Researcher: The starting design is an antibody Fv with these chains: VH: EVQLQESGPSLVKPSQTLSLTCSVTGDSVTSLEWSWIRKFPGNKLEYMGYIAYNGKINYHPSLKSRISITRDTSKNQYYLQLNSVTTEDTATYYCARLTGPYWGQGTSVTVSS VL: DIVLTQSPATLSVTPGDSVSLSCRASQSISDYLHWYQQKSHESPRLLIKYAKQLASGIPSRFSGSGSGTDFTLSINSVETEDFGMYFCQQSYTTPLTFGGGTKLEIK

Its target is an HNH domain-containing protein from Candidatus Edwardsbacteria, or possibly one domain of it: MFFSEQTLKKAWARAEGKCESTKVVDGRKVPCSRGLHWDKHGMLHEPEGWLARHRVQLANGIIDIAANCEVVCRECHRQATLETG

A model of the two together, with the target as the first chain:
Amino acid sequence: MFFSEQTLKKAWARAEGKCESTKVVDGRKVPCSRGLHWDKHGMLHEPEGWLARHRVQLANGIIDIAANCEVVCRECHRQATLETG
Amino acid sequence: EVQLQESGPSLVKPSQTLSLTCSVTGDSVTSLEWSWIRKFPGNKLEYMGYIAYNGKINYHPSLKSRISITRDTSKNQYYLQLNSVTTEDTATYYCARLTGPYWGQGTSVTVSS
Amino acid sequence: DIVLTQSPATLSVTPGDSVSLSCRASQSISDYLHWYQQKSHESPRLLIKYAKQLASGIPSRFSGSGSGTDFTLSINSVETEDFGMYFCQQSYTTPLTFGGGTKLEIK
Repeated sequence: MFFSEQTLKKAWARAEGKCESTKVVDGRKVPCSRGLHWDKHGMLHEPEGWLARHRVQLANGIIDIAANCEVVCRECHRQATLETG
Repeated sequence: EVQLQESGPSLVKPSQTLSLTCSVTGDSVTSLEWSWIRKFPGNKLEYMGYIAYNGKINYHPSLKSRISITRDTSKNQYYLQLNSVTTEDTATYYCARLTGPYWGQGTSVTVSS
Repeated sequence: DIVLTQSPATLSVTPGDSVSLSCRASQSISDYLHWYQQKSHESPRLLIKYAKQLASGIPSRFSGSGSGTDFTLSINSVETEDFGMYFCQQSYTTPLTFGGGTKLEIK
């Protein structure tokens, strides 16, 4: 299930064009804040590519609001995938 | 497990359109990035393009004037169309999910009169 | 486009030898470099992802190193099933590109 264009635009405005995830550096949790490009949504093979991650994932639906939409760079997405297995 | 299988003609005449189908099982074609890659005689591999989970398309710049990648989510398939082929398009064509990655077995296509 | 240059073009070895294959990128690609093996009439098989991560089901005699522009695939004690083509591939930016390959052949 995909977020609506309206939700994506709201989440992007909140993110100010930057990755909203955190990463671990020297055992500490720090903001990622990698610069992204709006037009590279879903393009994980671009340095400024990003995706809209669900904070709460439903099996048969979507919570389509900006609070549930996290703007995440490809590196933070990759690290989260490795951590969950 | 994720499996990909190419299908389509093995012989295409110059100036015609090459049309290939990738049939996917074990995953949805809307989940990640689904690509076409070809291997020329002489073992040179060339990325052709992909369709992303959100429907966005990326094409290799050298092919963008004659390539089309599309999908049919109800059949869980995605497709390659390559217009105006020449003998230089003779290659083994692979479909692949870029994350994983998972590759099809490849289908040999000869462009010849 | 990011050019990946593989060397040597051919590497002739005896089973039991340890070998290293080189891949150099025309610009920094961080760790977005992957290694594939391809035997005749088979699909490419992923060996190493993200420069250093062993892919699922791949024997531990394979390893990868490097970052930025210089990358190495190492095979400790080559086995007879290891002969074939080896390609590096970058996923840093589109268009995705492959190296020209290294042929690993029996001496």

How does the antibody sit?

Modeller: The heavy chain, HC, mainly meets the target loop around D39 to H45. The light chain, LC, covers target H45 to P47 and a helix bearing R74, E75 and R78. Antibody residues carry HC or LC, and numbering is sequential along each chain. All structures, gains, losses and ties described here are computed, not measured.

Researcher: LC T94 hydrogen-bonds to target E46 and, backbone to backbone, to H45. What does LC T94P do?

Modeller: It scores below the starting design, with no reliable pose. Proline lacks both a hydroxyl and a backbone NH, so it may disrupt both bonds.

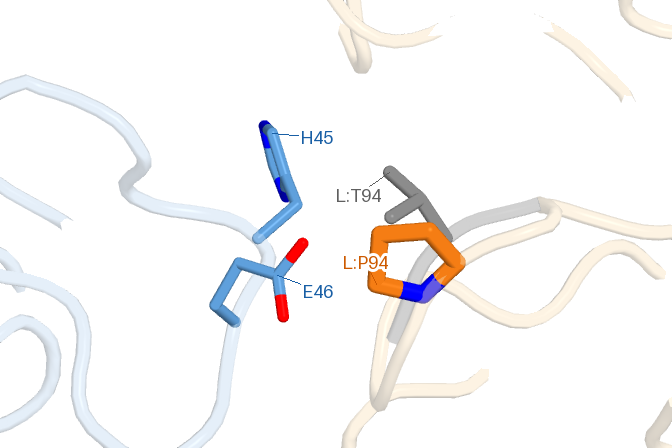
LC T94P beside target H45 and E46, with the old side chain gray, the new one orange and target residues blue. These views use one predicted model apiece and draw its polar contacts as dashes; the text follows the consensus of the predictions, so the two can differ.

Researcher: HC Y53 rests on target F2, G42 and L51 and hydrogen-bonds to H41, while LC L96 meets H45. What about HC Y53F with LC L96F?

Modeller: The pair underperforms in silico. HC F53 retains only target F2 and G42, and LC F96 still meets H45. An HC N54 bond to H41 and the LC T94 backbone bond also disappear. Those losses may matter, but neither substitution is isolated.

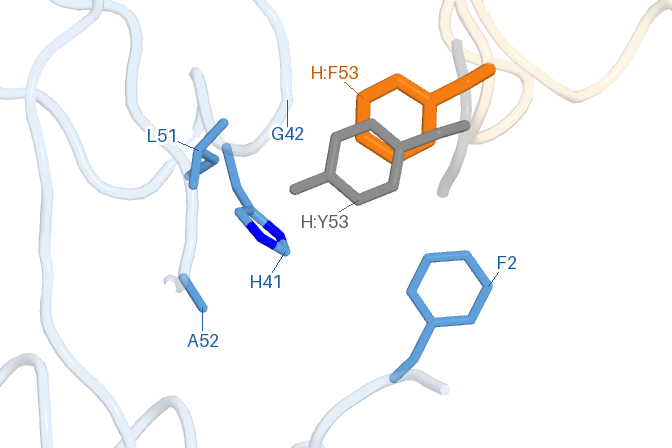
HC Y53F with target F2, H41, G42 and L51.

Researcher: Take HC N54I with LC D31A, S91D and Y92E. HC N54 hydrogen-bonds to target H41, and LC D31 pairs with R78. The LC S91 and Y92 backbones bond to target R74, and that tyrosine touches P47.

Modeller: This variant scores far below the start and cannot be placed confidently. Removing polar partners for both loop and helix may be too costly.

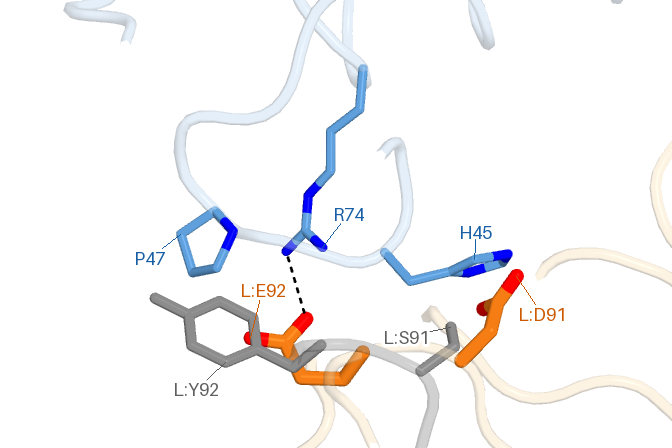
LC Y92E and S91D near target H45, P47 and R74.

Researcher: LC Y32 lies against target R74 and hydrogen-bonds to it and E75. HC N58 grazes M43 and E46. How does HC N58D with LC Y32R fare?

Modeller: It underperforms heavily in silico. Both substitutions add charge near charged target residues, but without a dependable pose the cause stays open.

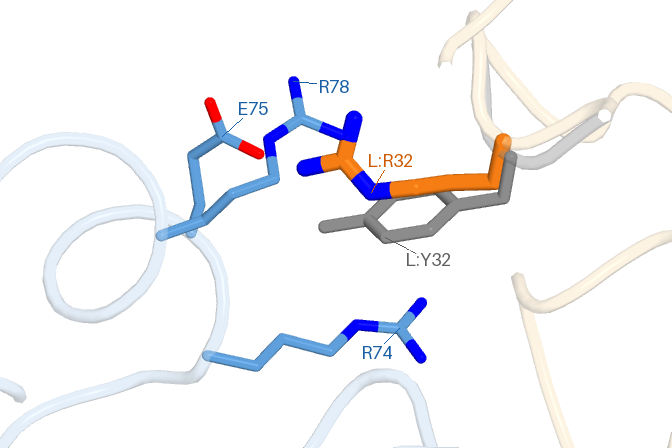
LC Y32R laid onto the earlier pose, with target R74, E75 and R78.

Researcher: And LC Y32E with LC T94I, replacing that same tyrosine and the threonine bonded to target H45 and E46?

Modeller: That scores far below the start, and its placement is uncertain. Losing the ring at the helix and the hydroxyl at the loop could loosen two attachments at once.

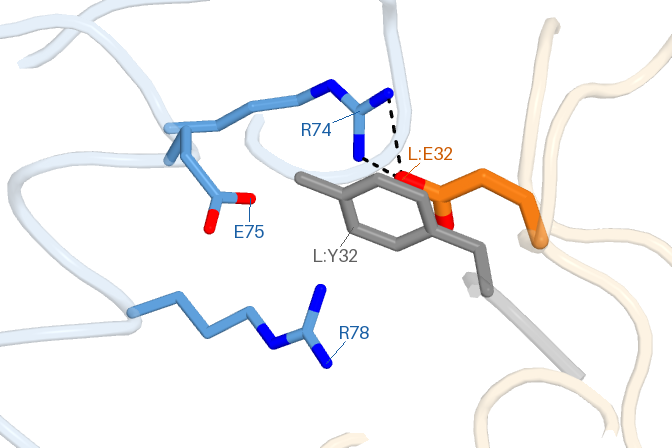
LC Y32E facing target R74, E75 and R78.

Researcher: HC E33 rests against target H45. What if HC E33Q accompanies LC Y32M, at the tyrosine contacting R74 and E75?

Modeller: The variant falls far below the start, with no trustworthy pose. Methionine cannot reproduce tyrosine's hydrogen bonding, and glutamine removes a charge beside the histidine. Either might contribute.

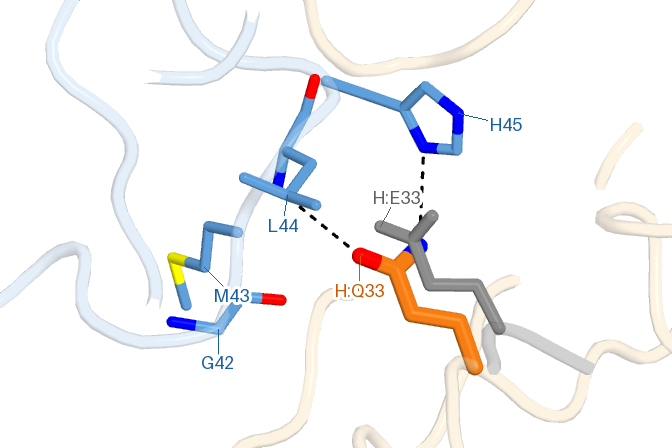
HC E33Q beside target G42 through H45.

Researcher: HC Y53L replaces the ring touching target F2, H41, G42 and L51, and LC S91R changes a residue whose backbone bonds to R74. What happens together?

Modeller: They score above the start, and both enter the best design so far. HC L53 keeps only target G42, while LC R91 retains the backbone bond, which needs no particular side chain. The tyrosine seems dispensable here, though the contacts do not explain the gain.

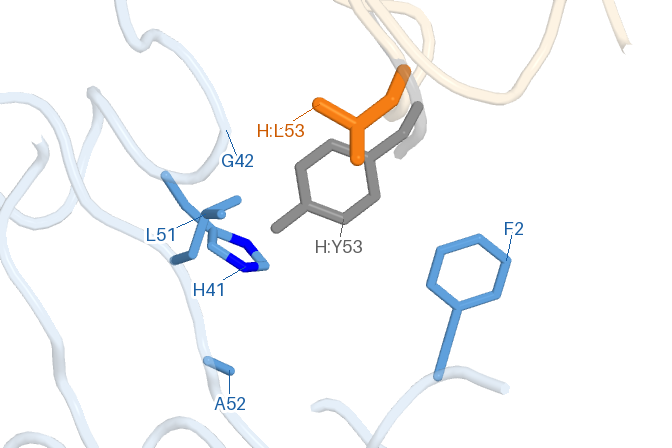
HC Y53L with target F2, H41, G42 and L51.

Researcher: What about LC Y92I, where tyrosine leans on target P47 and its backbone bonds to R74?

Modeller: It underperforms the best design so far in silico. The backbone bond survives, but the P47 contact goes. HC E33 gains contacts with target M43 and L44, while HC N54 loses its bond to the H41 backbone. A flat aromatic ring probably suits proline better than branched isoleucine does.

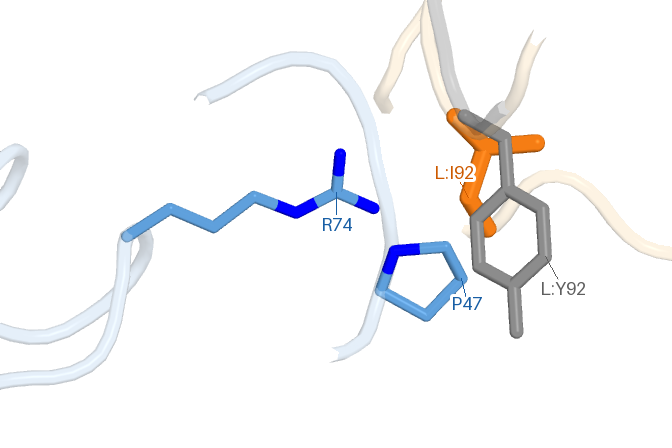
LC Y92I beside target P47 and R74.

Researcher: LC I29 has no lasting target contact. Does LC I29V matter?

Modeller: It scores about level and is not kept. Valine also stays clear of the target, so trimming one carbon seems harmless.

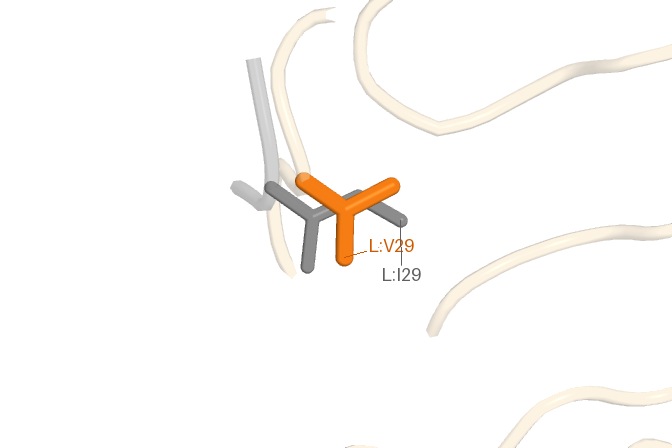
LC I29V, with no target residue close enough to show.

Researcher: In the best design so far, LC T93 hydrogen-bonds to target E46 and touches P47. What follows from LC T93N?

Modeller: Essentially a tie, so threonine stays. Asparagine keeps P47 but loses the E46 bond, while HC L53 picks up target F2 and LC D31 no longer crowds the like-charged E75. The bond may be minor, or its loss offset.

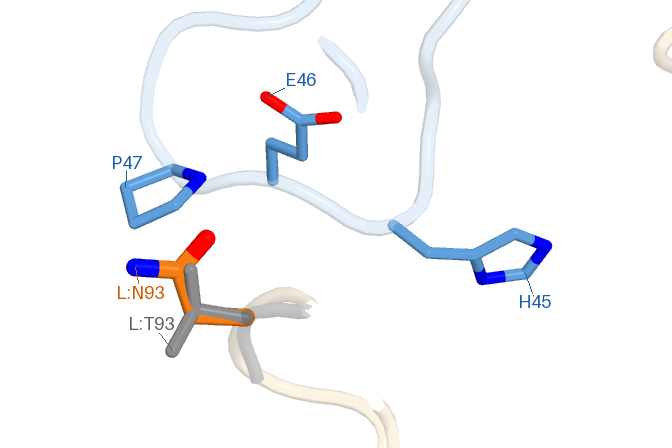
LC T93N with target H45, E46 and P47.

Researcher: LC D31 forms a salt bridge with target R78 near E75, and LC Y32 bonds to R74 and E75. How about LC D31Y with Y32D?

Modeller: The pair scores far below the best design so far, with no convincing pose. Swapping acid and ring may spoil their alignment with the helix's charges.

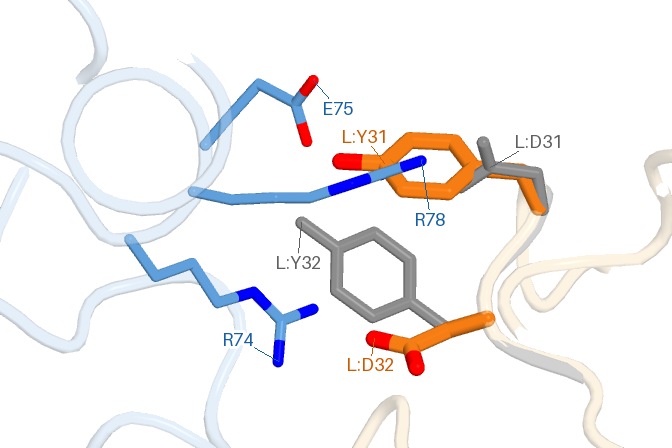
LC Y32D and D31Y laid onto the earlier pose, with target R74, E75 and R78.

Researcher: HC L32 makes no consistent target contact. What does HC L32G do?

Modeller: It outperforms the best design so far in silico and is carried forward. Glycine makes no steady contact either, but HC E33 stops packing against target H45, though it hydrogen-bonds there, and LC D31 no longer crowds E75. Added backbone freedom might let the antibody settle differently.

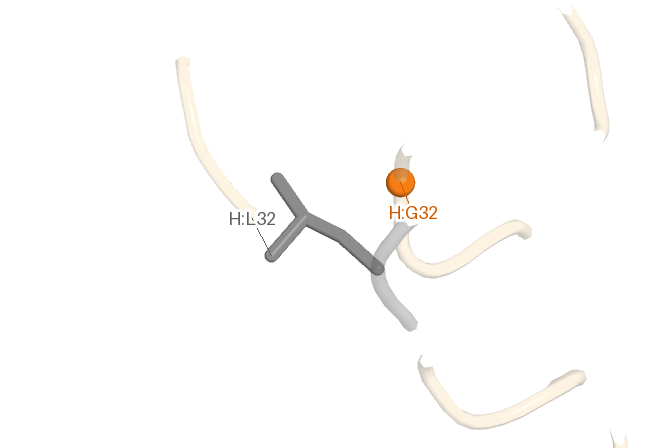
HC L32G, with no target residue close enough to show.

Researcher: Consider HC E33L, Y50W and L53I with LC Q53D. HC E33 bonds to target H45, and HC Y50 rests against it. HC L53 skims target F2, G42 and L44, and LC Q53 skims R78.

Modeller: The combination underperforms by a wide margin in silico, and its pose is unresolved. Removing one H45 partner's polarity while enlarging another could disturb that site, though no single substitution can be blamed.

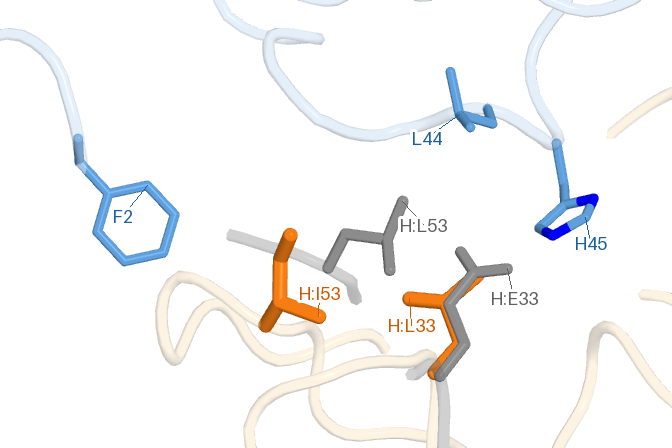
HC L53I and E33L laid onto the earlier pose, with target F2, L44 and H45.

Researcher: What about LC Y32E with LC T93S, where tyrosine engages target R74 and E75 and threonine bonds to E46?

Modeller: They score far below the best design so far. LC E32 forms a salt bridge with target R74, but LC R91 loses its backbone bond there. LC S93 keeps the E46 bond and touches P47, making glutamate the likelier cause. A salt bridge may not replace the ring's packing and hydrogen bonds.

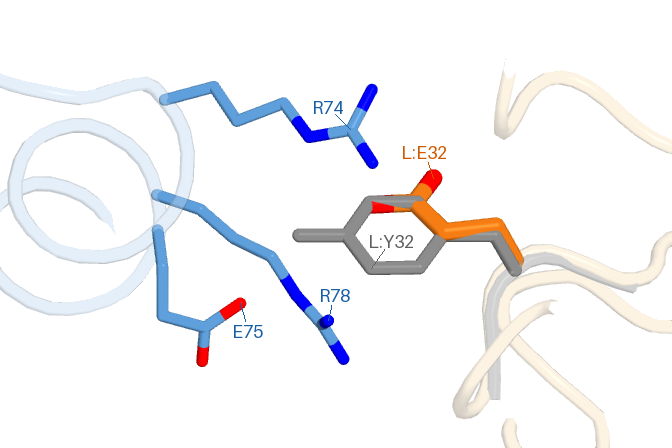
LC Y32E beside target R74, E75 and R78.

Researcher: Now HC N58D with LC I29V, K52S and R91K. HC N58 brushes target E46, the LC R91 backbone bonds to R74, and the other two lack steady contacts.

Modeller: This variant scores above the best design so far, and all four are kept. LC K91 preserves the bond, LC V29 and S52 remain out of contact, and HC Y50 gains target M43. That packing may help, but HC D58 sits near the like-charged E46, and the credit cannot be assigned.

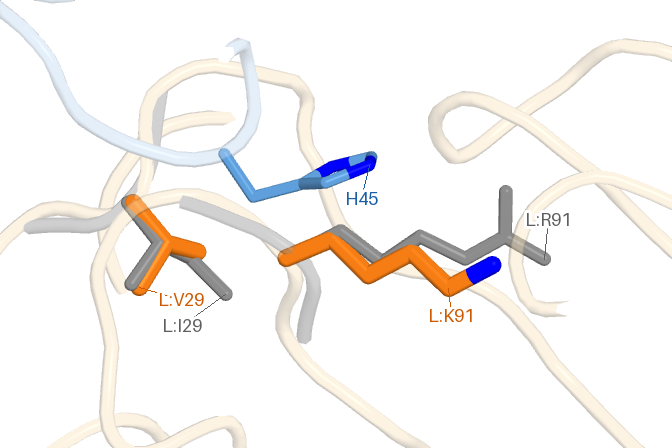
LC R91K and I29V, with target H45.

Researcher: HC L98 and LC L96 now graze target H45, LC Y50 lies against R78, and LC T94 bonds to H45 and E46. What of HC L98K with LC Y50E, T94R and L96M?

Modeller: It underperforms severely in silico and yields no credible pose. The new charges look complementary to target R78 and E46, but may not compensate for losing the ring and threonine's close fit.

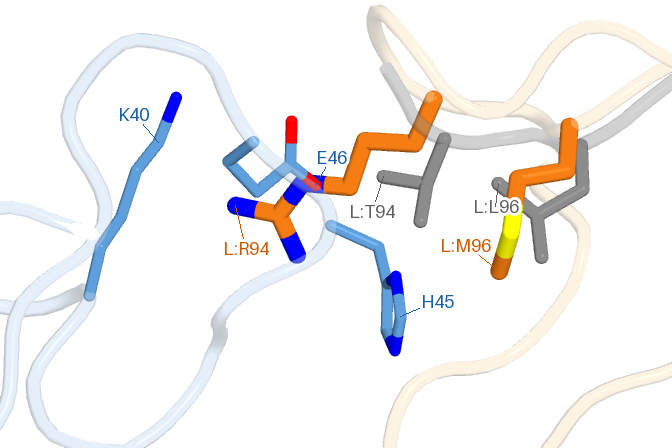
LC T94R and L96M laid onto the earlier pose, with target K40, H45 and E46.

Researcher: And LC Y32R alone, where tyrosine now rests on target R74 and bonds to E75?

Modeller: It scores about the same, so tyrosine stays. Arginine still lies against R74 and forms a salt bridge with E75, perhaps balancing repulsion from R74 and R78. Since HC D58 is present too, that pair's earlier large drop apparently depends on the surrounding sequence.

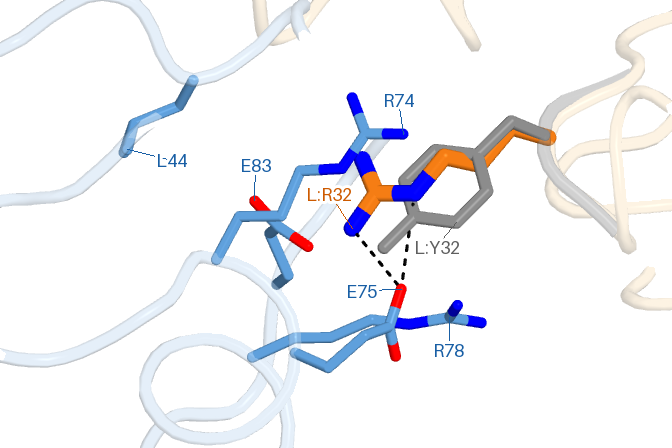
LC Y32R among target R74, E75 and R78.

Researcher: Which design comes out best overall?

Modeller: The one carrying HC L32G, Y53L and N58D with LC I29V, K52S and S91K. It scores far above the start and has a confidently predicted interface: VH: EVQLQESGPSLVKPSQTLSLTCSVTGDSVTSGEWSWIRKFPGNKLEYMGYIALNGKIDYHPSLKSRISITRDTSKNQYYLQLNSVTTEDTATYYCARLTGPYWGQGTSVTVSS VL: DIVLTQSPATLSVTPGDSVSLSCRASQSVSDYLHWYQQKSHESPRLLIKYASQLASGIPSRFSGSGSGTDFTLSINSVETEDFGMYFCQQKYTTPLTFGGGTKLEIK

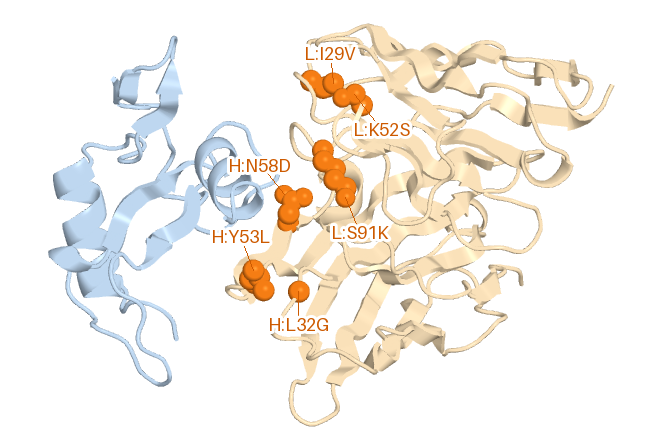
The final complex, with the target pale blue, the binder pale orange and side chains that differ from the start as orange spheres.

Researcher: What does this target want from a binder?

Modeller: Along the target loop, the predictions favor hydrogen-bonding partners: HC N54 and K56 for the backbone around target H41, HC E33 for H45, and small, polar LC T94 for H45 and E46. Aromatic HC Y50 covers target M43 and H45, and LC Y92 covers P47, with direct support from a single substitution.

At the helix, they favor acidic LC D31 and aromatic LC Y50 beside target R78, plus backbone bonds from LC K91 and Y92 to target R74. LC position 32 should both lie against R74 and engage E75, as tyrosine or arginine can. Away from direct contact, they favor glycine at HC position 32.

They disfavor proline at LC 94 and isoleucine at LC 92. Acids at LC 32 and replacing several interface partners at once also look worth avoiding, although that evidence comes only from combined substitutions.